User: The target is a winged helix DNA-binding domain-containing protein from an Acidobacteriota bacterium.

Target sequence: MLIVLQTGSGLFVDFDRHLTSSARLSIVAALVNNDRLSFTELKARTGLADGNLHIQTKKLEEHGYLIKTKAPRGGRSVTFFHLSTEGLGAFELHIRKLQRILDARVTLPMPVSRVEYQDASRVW

Starting nanobody, numbered sequentially: EVKLVESGGGLVQPGGSLRLSCAASGSTRPFFIMGWYRQTPGKQRDLVADILLLGEADYGDSVKGRFTISRDNTKNTVYLQMNSLKPEDTAVYYCYGYDRSGSKYWGQGTQVTVSS

A model of the two together, with the target as the first chain:
Amino acid sequence: MLIVLQTGSGLFVDFDRHLTSSARLSIVAALVNNDRLSFTELKARTGLADGNLHIQTKKLEEHGYLIKTKAPRGGRSVTFFHLSTEGLGAFELHIRKLQRILDARVTLPMPVSRVEYQDASRVW
Amino acid sequence: EVKLVESGGGLVQPGGSLRLSCAASGSTRPFFIMGWYRQTPGKQRDLVADILLLGEADYGDSVKGRFTISRDNTKNTVYLQMNSLKPEDTAVYYCYGYDRSGSKYWGQGTQVTVSS
Repeated sequence: MLIVLQTGSGLFVDFDRHLTSSARLSIVAALVNNDRLSFTELKARTGLADGNLHIQTKKLEEHGYLIKTKAPRGGRSVTFFHLSTEGLGAFELHIRKLQRILDARVTLPMPVSRVEYQDASRVW
Repeated sequence: EVKLVESGGGLVQPGGSLRLSCAASGSTRPFFIMGWYRQTPGKQRDLVADILLLGEADYGDSVKGRFTISRDNTKNTVYLQMNSLKPEDTAVYYCYGYDRSGSKYWGQGTQVTVSS
């Protein structure tokens, strides 16, 4: 997703599309401060419905941002979710991009098409 | 209480070097982002450099190639090596950081003066 961030000429910010979903961003944010979370713990922290959480964790794993491991808990094998190094790095970059938009005091840009482009001006 | 404490500013001749340091005290985990902004009188703060927890650095255009940012996560400290200093680098340099919860912190600022 591209955003115009400068007056007149525009500055484009290319967001990681895997992190522009509120569901996937919530999952990653929950894991950033917790070394591991079970499915139940992740559901509680994100508020996602079971089916959506299954789909989104699968997408994150397929992209290489999320790792699953199994470990015993209470005599049962439990699946735990972790951020990979790539997932943590992608989240850090995502946060930096957002902070740069804010710190640039975005000037309202020229009107733009929605498809691959979002409007922002007076950035950075 | 979380605090950012800067050091290393001063007066230097053009072409000289300085090394700034900024330590984050009162935090049990390394900050997500640490870095430096600078400000000259009457102007907005400009990004000098920042560095992510995993070590990815970014620089303002005017300092790229001359300044190097680094961090030591065991000391929760960020460093700015400033080489080939120019009079236009004269400014108050502010350490800043974002902790793991997203709270933003600023240092008190340290003056860097480049003058012949």

Model: All structures and outcomes here are computed predictions, untested by experiment.

User: What happens with D50N, I51L and Y98N together?

Model: The variant is predicted to bind far worse, and has no reliable pose. In the parent, D50 in CDR2 forms salt bridges with target R96 and R100, I51 grazes R96, and Y98 in CDR3 rests against target Q99. Losing the charge at 50 is a plausible cause, but the three effects cannot be separated.

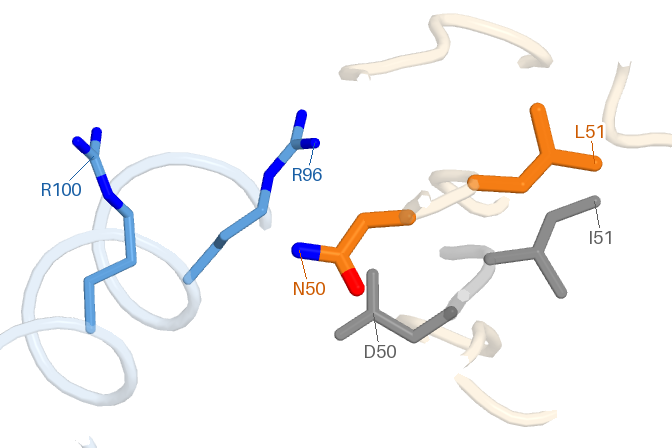
D50N and I51L near target R96 and R100, with old side chains gray, new ones orange and target residues blue. Here and below, any dashes link polar atoms that lie close in one sampled model; the text follows the consensus of the predictions, so the two can differ.

User: And L52R alone?

Model: It ranks far worse, with no dependable placement on the target. L52 in CDR2 lies against the target helix at E92, L93 and R96. An arginine might pair with E92, but it probably spoils the nonpolar fit and brings positive charge beside R96.

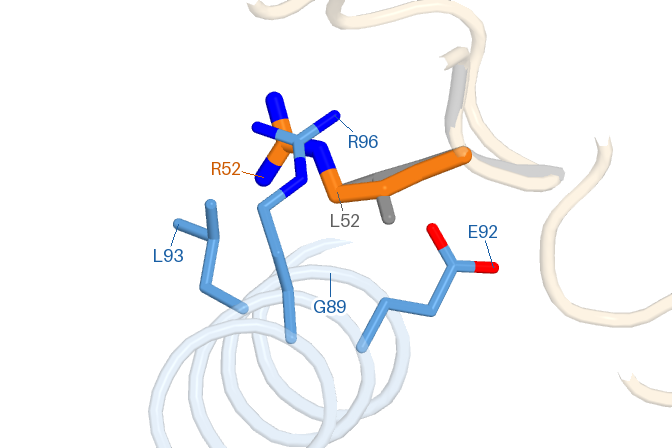
L52R overlaid on the parent's pose, with target G89, E92, L93 and R96.

User: How about I33L, D50Q and L53N?

Model: These are expected to reduce affinity, and the pose becomes uncertain. The parent's I33 in CDR1 leans on target R96, and L53 in CDR2 on target E92. Both contacts could suffer, and a neutral glutamine cannot reproduce D50's salt bridges.

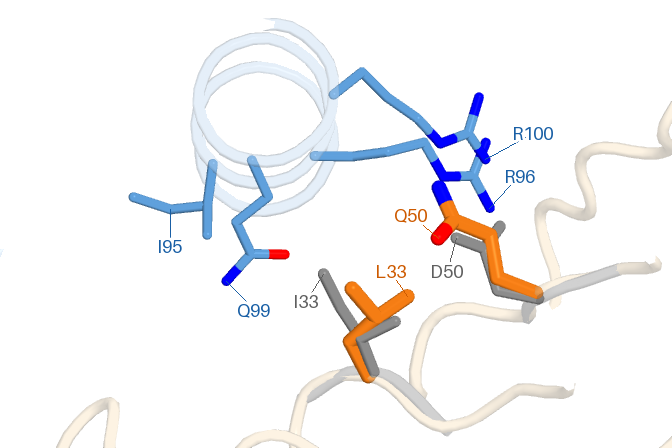
D50Q and I33L overlaid on the parent's pose, with target I95, R96, Q99 and R100.

User: What does F32D do?

Model: The calculation strongly disfavors it and finds no convincing pose. F32 in CDR1 sits against target V32 and F91. Aspartate would put a short, charged group on that hydrophobic patch, likely giving up water without gaining a partner.

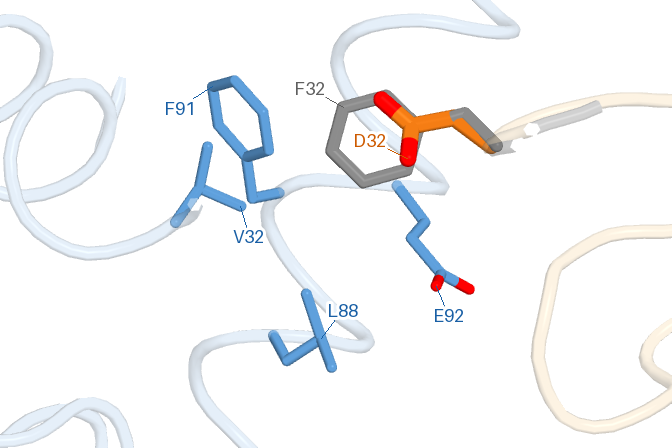
F32D overlaid on the parent's pose, with target V32, L88, F91 and E92.

User: And F32D combined with I33M and L52I?

Model: This also ranks far worse, again without a trustworthy pose. F32D is damaging enough alone, so we learn little about how methionine at 33 or isoleucine at 52 fits around target R96.

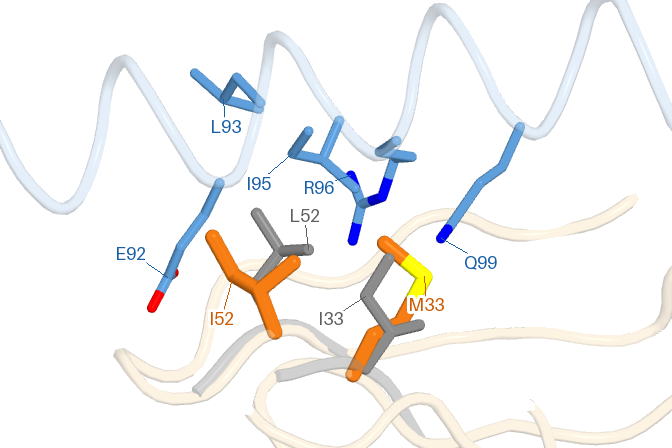
L52I and I33M overlaid on the parent's pose, with target E92, L93, I95, R96 and Q99.

User: What about A57T, Y98I and S101N?

Model: This variant is predicted to bind better and becomes the parent. T57 in CDR2 only brushes target R96, as alanine did. In CDR3, I98 takes over tyrosine's contact with target Q99, and position 101 has no lasting contact before or after. These contacts do not explain the gain, and no single substitution can be credited.

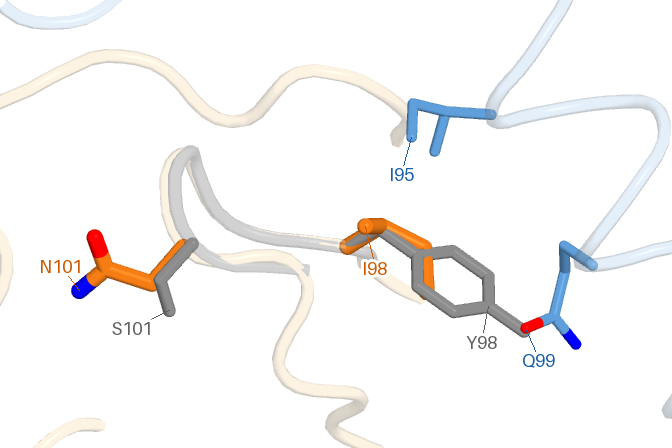
Y98I and S101N in superposed binders, with target I95 and Q99.

User: How does I33Q fare?

Model: It ranks worse, and its placement is unclear. In this parent, I33 nestles against target I95 and R96. A polar amide is probably a poor match for I95 and the hydrocarbon stem of the arginine.

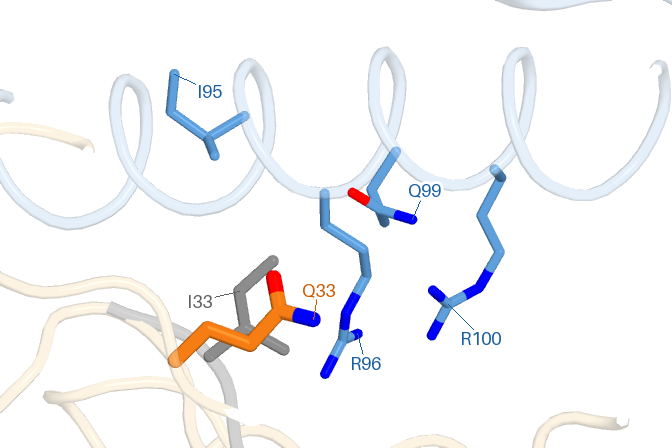
I33Q with target I95, R96, Q99 and R100.

User: What of R29W, L52T and D58N?

Model: Together they are expected to reduce affinity sharply, and no firm pose emerges. R29 in CDR1 hydrogen-bonds to target N33 and the backbone of target V32, while D58 in CDR2 forms a salt bridge with target R100. The substitutions remove both charges and shorten the side chain that covers target E92, L93 and R96. Any of these could matter.

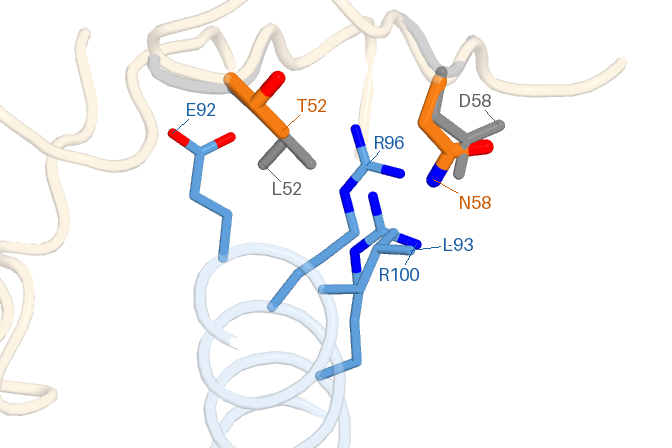
L52T and D58N overlaid on the parent's pose, with target E92, L93, R96 and R100.

User: And D50Y by itself?

Model: It is heavily disfavored by the calculation, with no credible pose. Here position 50 is isolated. Tyrosine is bulky as well as neutral, so it may crowd target R96 and R100 in addition to losing both salt bridges.

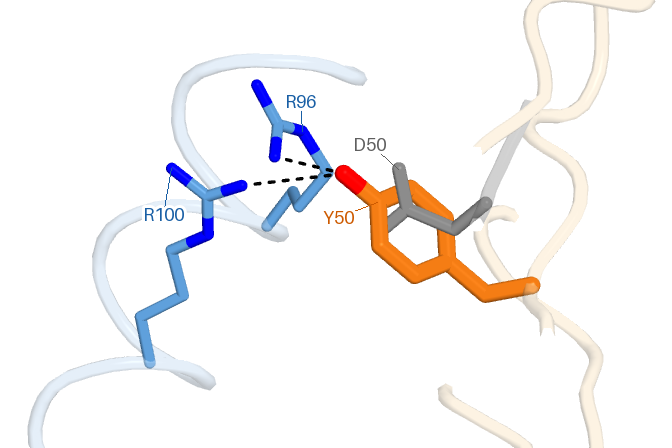
D50Y with target R96 and R100.

User: What happens with L52F, L53V and L54F?

Model: Binding is predicted to be far worse, and the complex is poorly defined. Besides L52's packing, the parent has L54 against target L88 and E92, and the backbones of L53 and L54 hydrogen-bond to E92. All three replacements are hydrophobic, which suggests that shape matters along this part of CDR2.

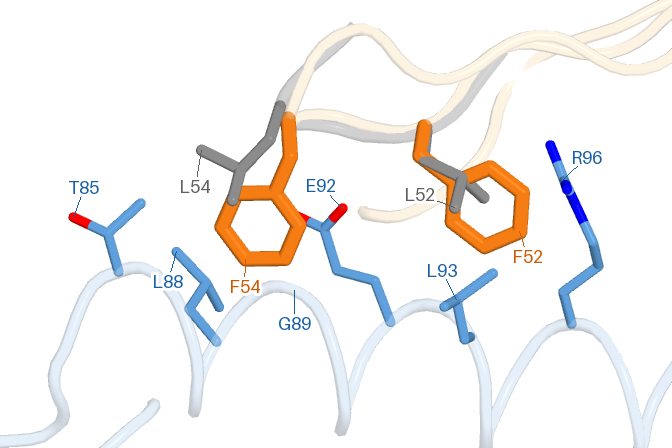
L52F and L54F overlaid on the parent's pose, with target T85, L88, G89, E92, L93 and R96.

User: What about F32L?

Model: It is expected to enhance affinity greatly, and is carried forward in the parent. Phenylalanine touched target V32 and F91, whereas leucine gives up V32 and fits among F91, E92, I95 and W124. Elsewhere, binder R29 gains a salt bridge with target D35, framework L47 meets target R100, and I98 reaches target V123. Unlike aspartate, leucine keeps the site nonpolar, and its smaller size may let the surfaces settle together.

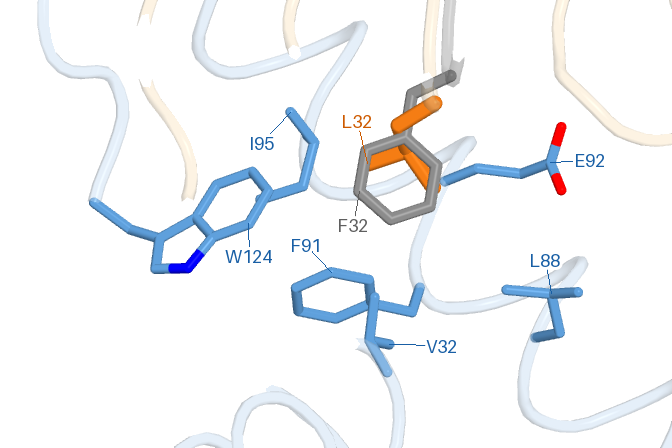
F32L with target V32, L88, F91, E92, I95 and W124.

User: How do D50P, R100H and G102T fare?

Model: They rank far worse, leaving the pose unresolved. In CDR3 of the parent, R100 hydrogen-bonds to the backbone of target V32, and G102 pairs backbone to backbone with target V123. Histidine has less reach and threonine may hinder that pairing, but the loss of D50's salt bridges could be sufficient.

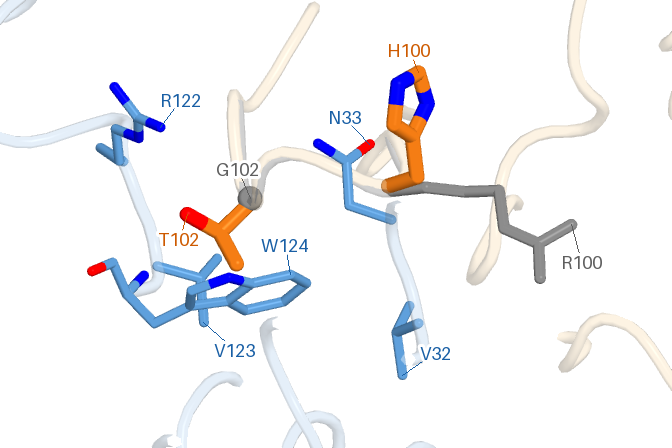
G102T and R100H overlaid on the parent's pose, with target V32, N33, R122, V123 and W124.

User: And I98L, R100Q and S103P?

Model: The variant is predicted to bind much worse. Where I98 packed against target V123 and W124, L98 merely skims I95. Binder Q100 touches target V32 without arginine's hydrogen bond, and P103 lacks serine's faint contact with target R122. The pose moves, separating binder R29, L32 and L47 from target D35, W124 and R100, respectively. CDR3 seems to help position the whole nanobody, though the responsible substitution is unknown.

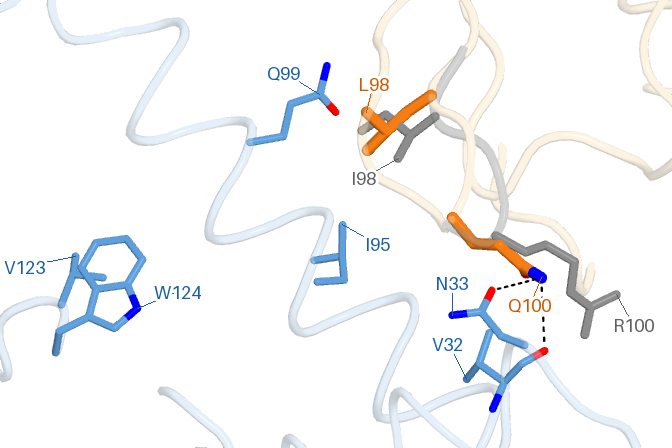
R100Q and I98L with target V32, N33, I95, Q99, V123 and W124.

User: What does S103N do?

Model: It ranks about the same, so the parent keeps serine. The marginal contact with target R122 fades, and binder I98 picks up target I95. This CDR3 side chain appears to contribute little to the interface.

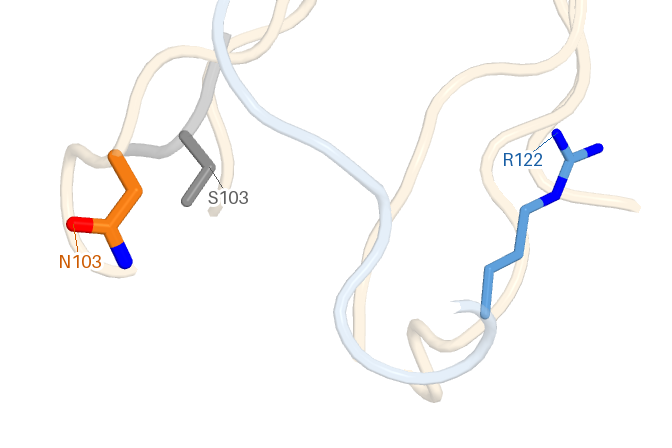
S103N with target R122.

User: How about L53K?

Model: The calculation disfavors it by a wide margin. L53's backbone hydrogen bond to target E92 disappears, and lysine only grazes L88 and E92. As the nanobody shifts, I98 trades target V123 for I95, L32 loses target W124, and L47 loses target R100. A nearby glutamate does not guarantee a salt bridge, and leucine may help hold the loop in shape.

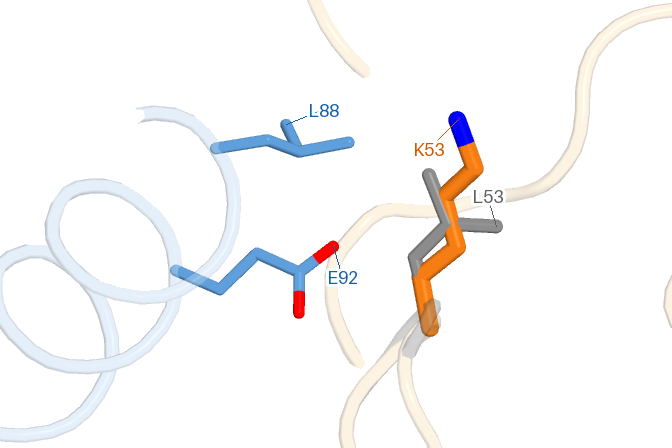
L53K with target L88 and E92.

User: What about D50Y, L52Y and G102Y?

Model: These are expected to reduce affinity severely, and yield no reliable pose. D50Y is already costly alone. The other rings might crowd the target helix at L93 and the backbone pairing with target V123, but their own effects are hidden.

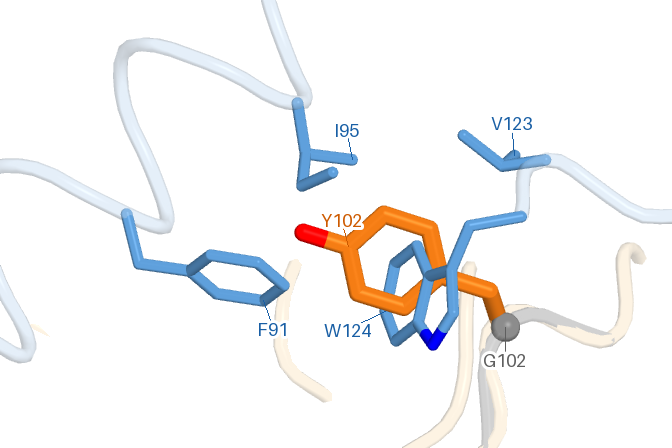
G102Y overlaid on the parent's pose, with target F91, I95, V123 and W124.

User: And E56P?

Model: It is predicted to bind better and is kept. E56 in CDR2 made both a salt bridge and a backbone hydrogen bond with target R96, and proline retains only the hydrogen bond. The contacts do not account for the gain, although proline may stiffen the loop in a suitable shape.

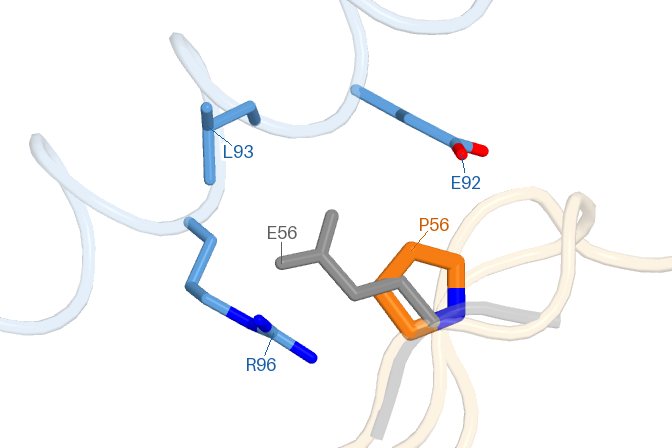
E56P with target E92, L93 and R96.

User: Which design is best overall?

Model: The one carrying F32L, E56P, A57T, Y98I and S101N. It ranks far better than the start, and its interface is predicted with confidence.

Final sequence: EVKLVESGGGLVQPGGSLRLSCAASGSTRPFLIMGWYRQTPGKQRDLVADILLLGPTDYGDSVKGRFTISRDNTKNTVYLQMNSLKPEDTAVYYCYGIDRNGSKYWGQGTQVTVSS

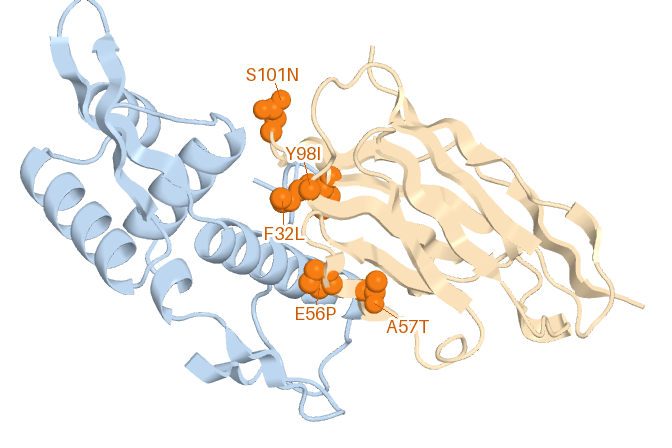
The final complex, with the target pale blue, the binder pale orange and side chains that differ from the start as orange spheres.

User: What does this target want from a binder?

Model: The predictions favor aliphatic side chains along the target helix and acidic partners for its arginines. Binder L32 fits the patch around target F91, I95 and W124, with I33 also against I95. L52 and L54 cover target L88, E92 and R96, while the backbone at 53 and 54 bonds to E92 and that of P56 to R96. D50 pairs with target R96 and R100, and D58 with target R100.

Around this core, binder R29 engages target N33 and D35, binder R100 reaches the backbone of target V32, and framework Y37 bonds to target Q99 and D103. I98 rests on target V123 and W124, and the backbone of N101, G102 and K104 bonds to target S121 through V123. Several of these positions change only in combination or not at all, so their individual importance is less certain.

The calculation argues against aspartate at binder position 32, glutamine at 33 and positive charge at 52 or 53. Every variant that replaces D50 or L52 also ranks worse, so both are best preserved.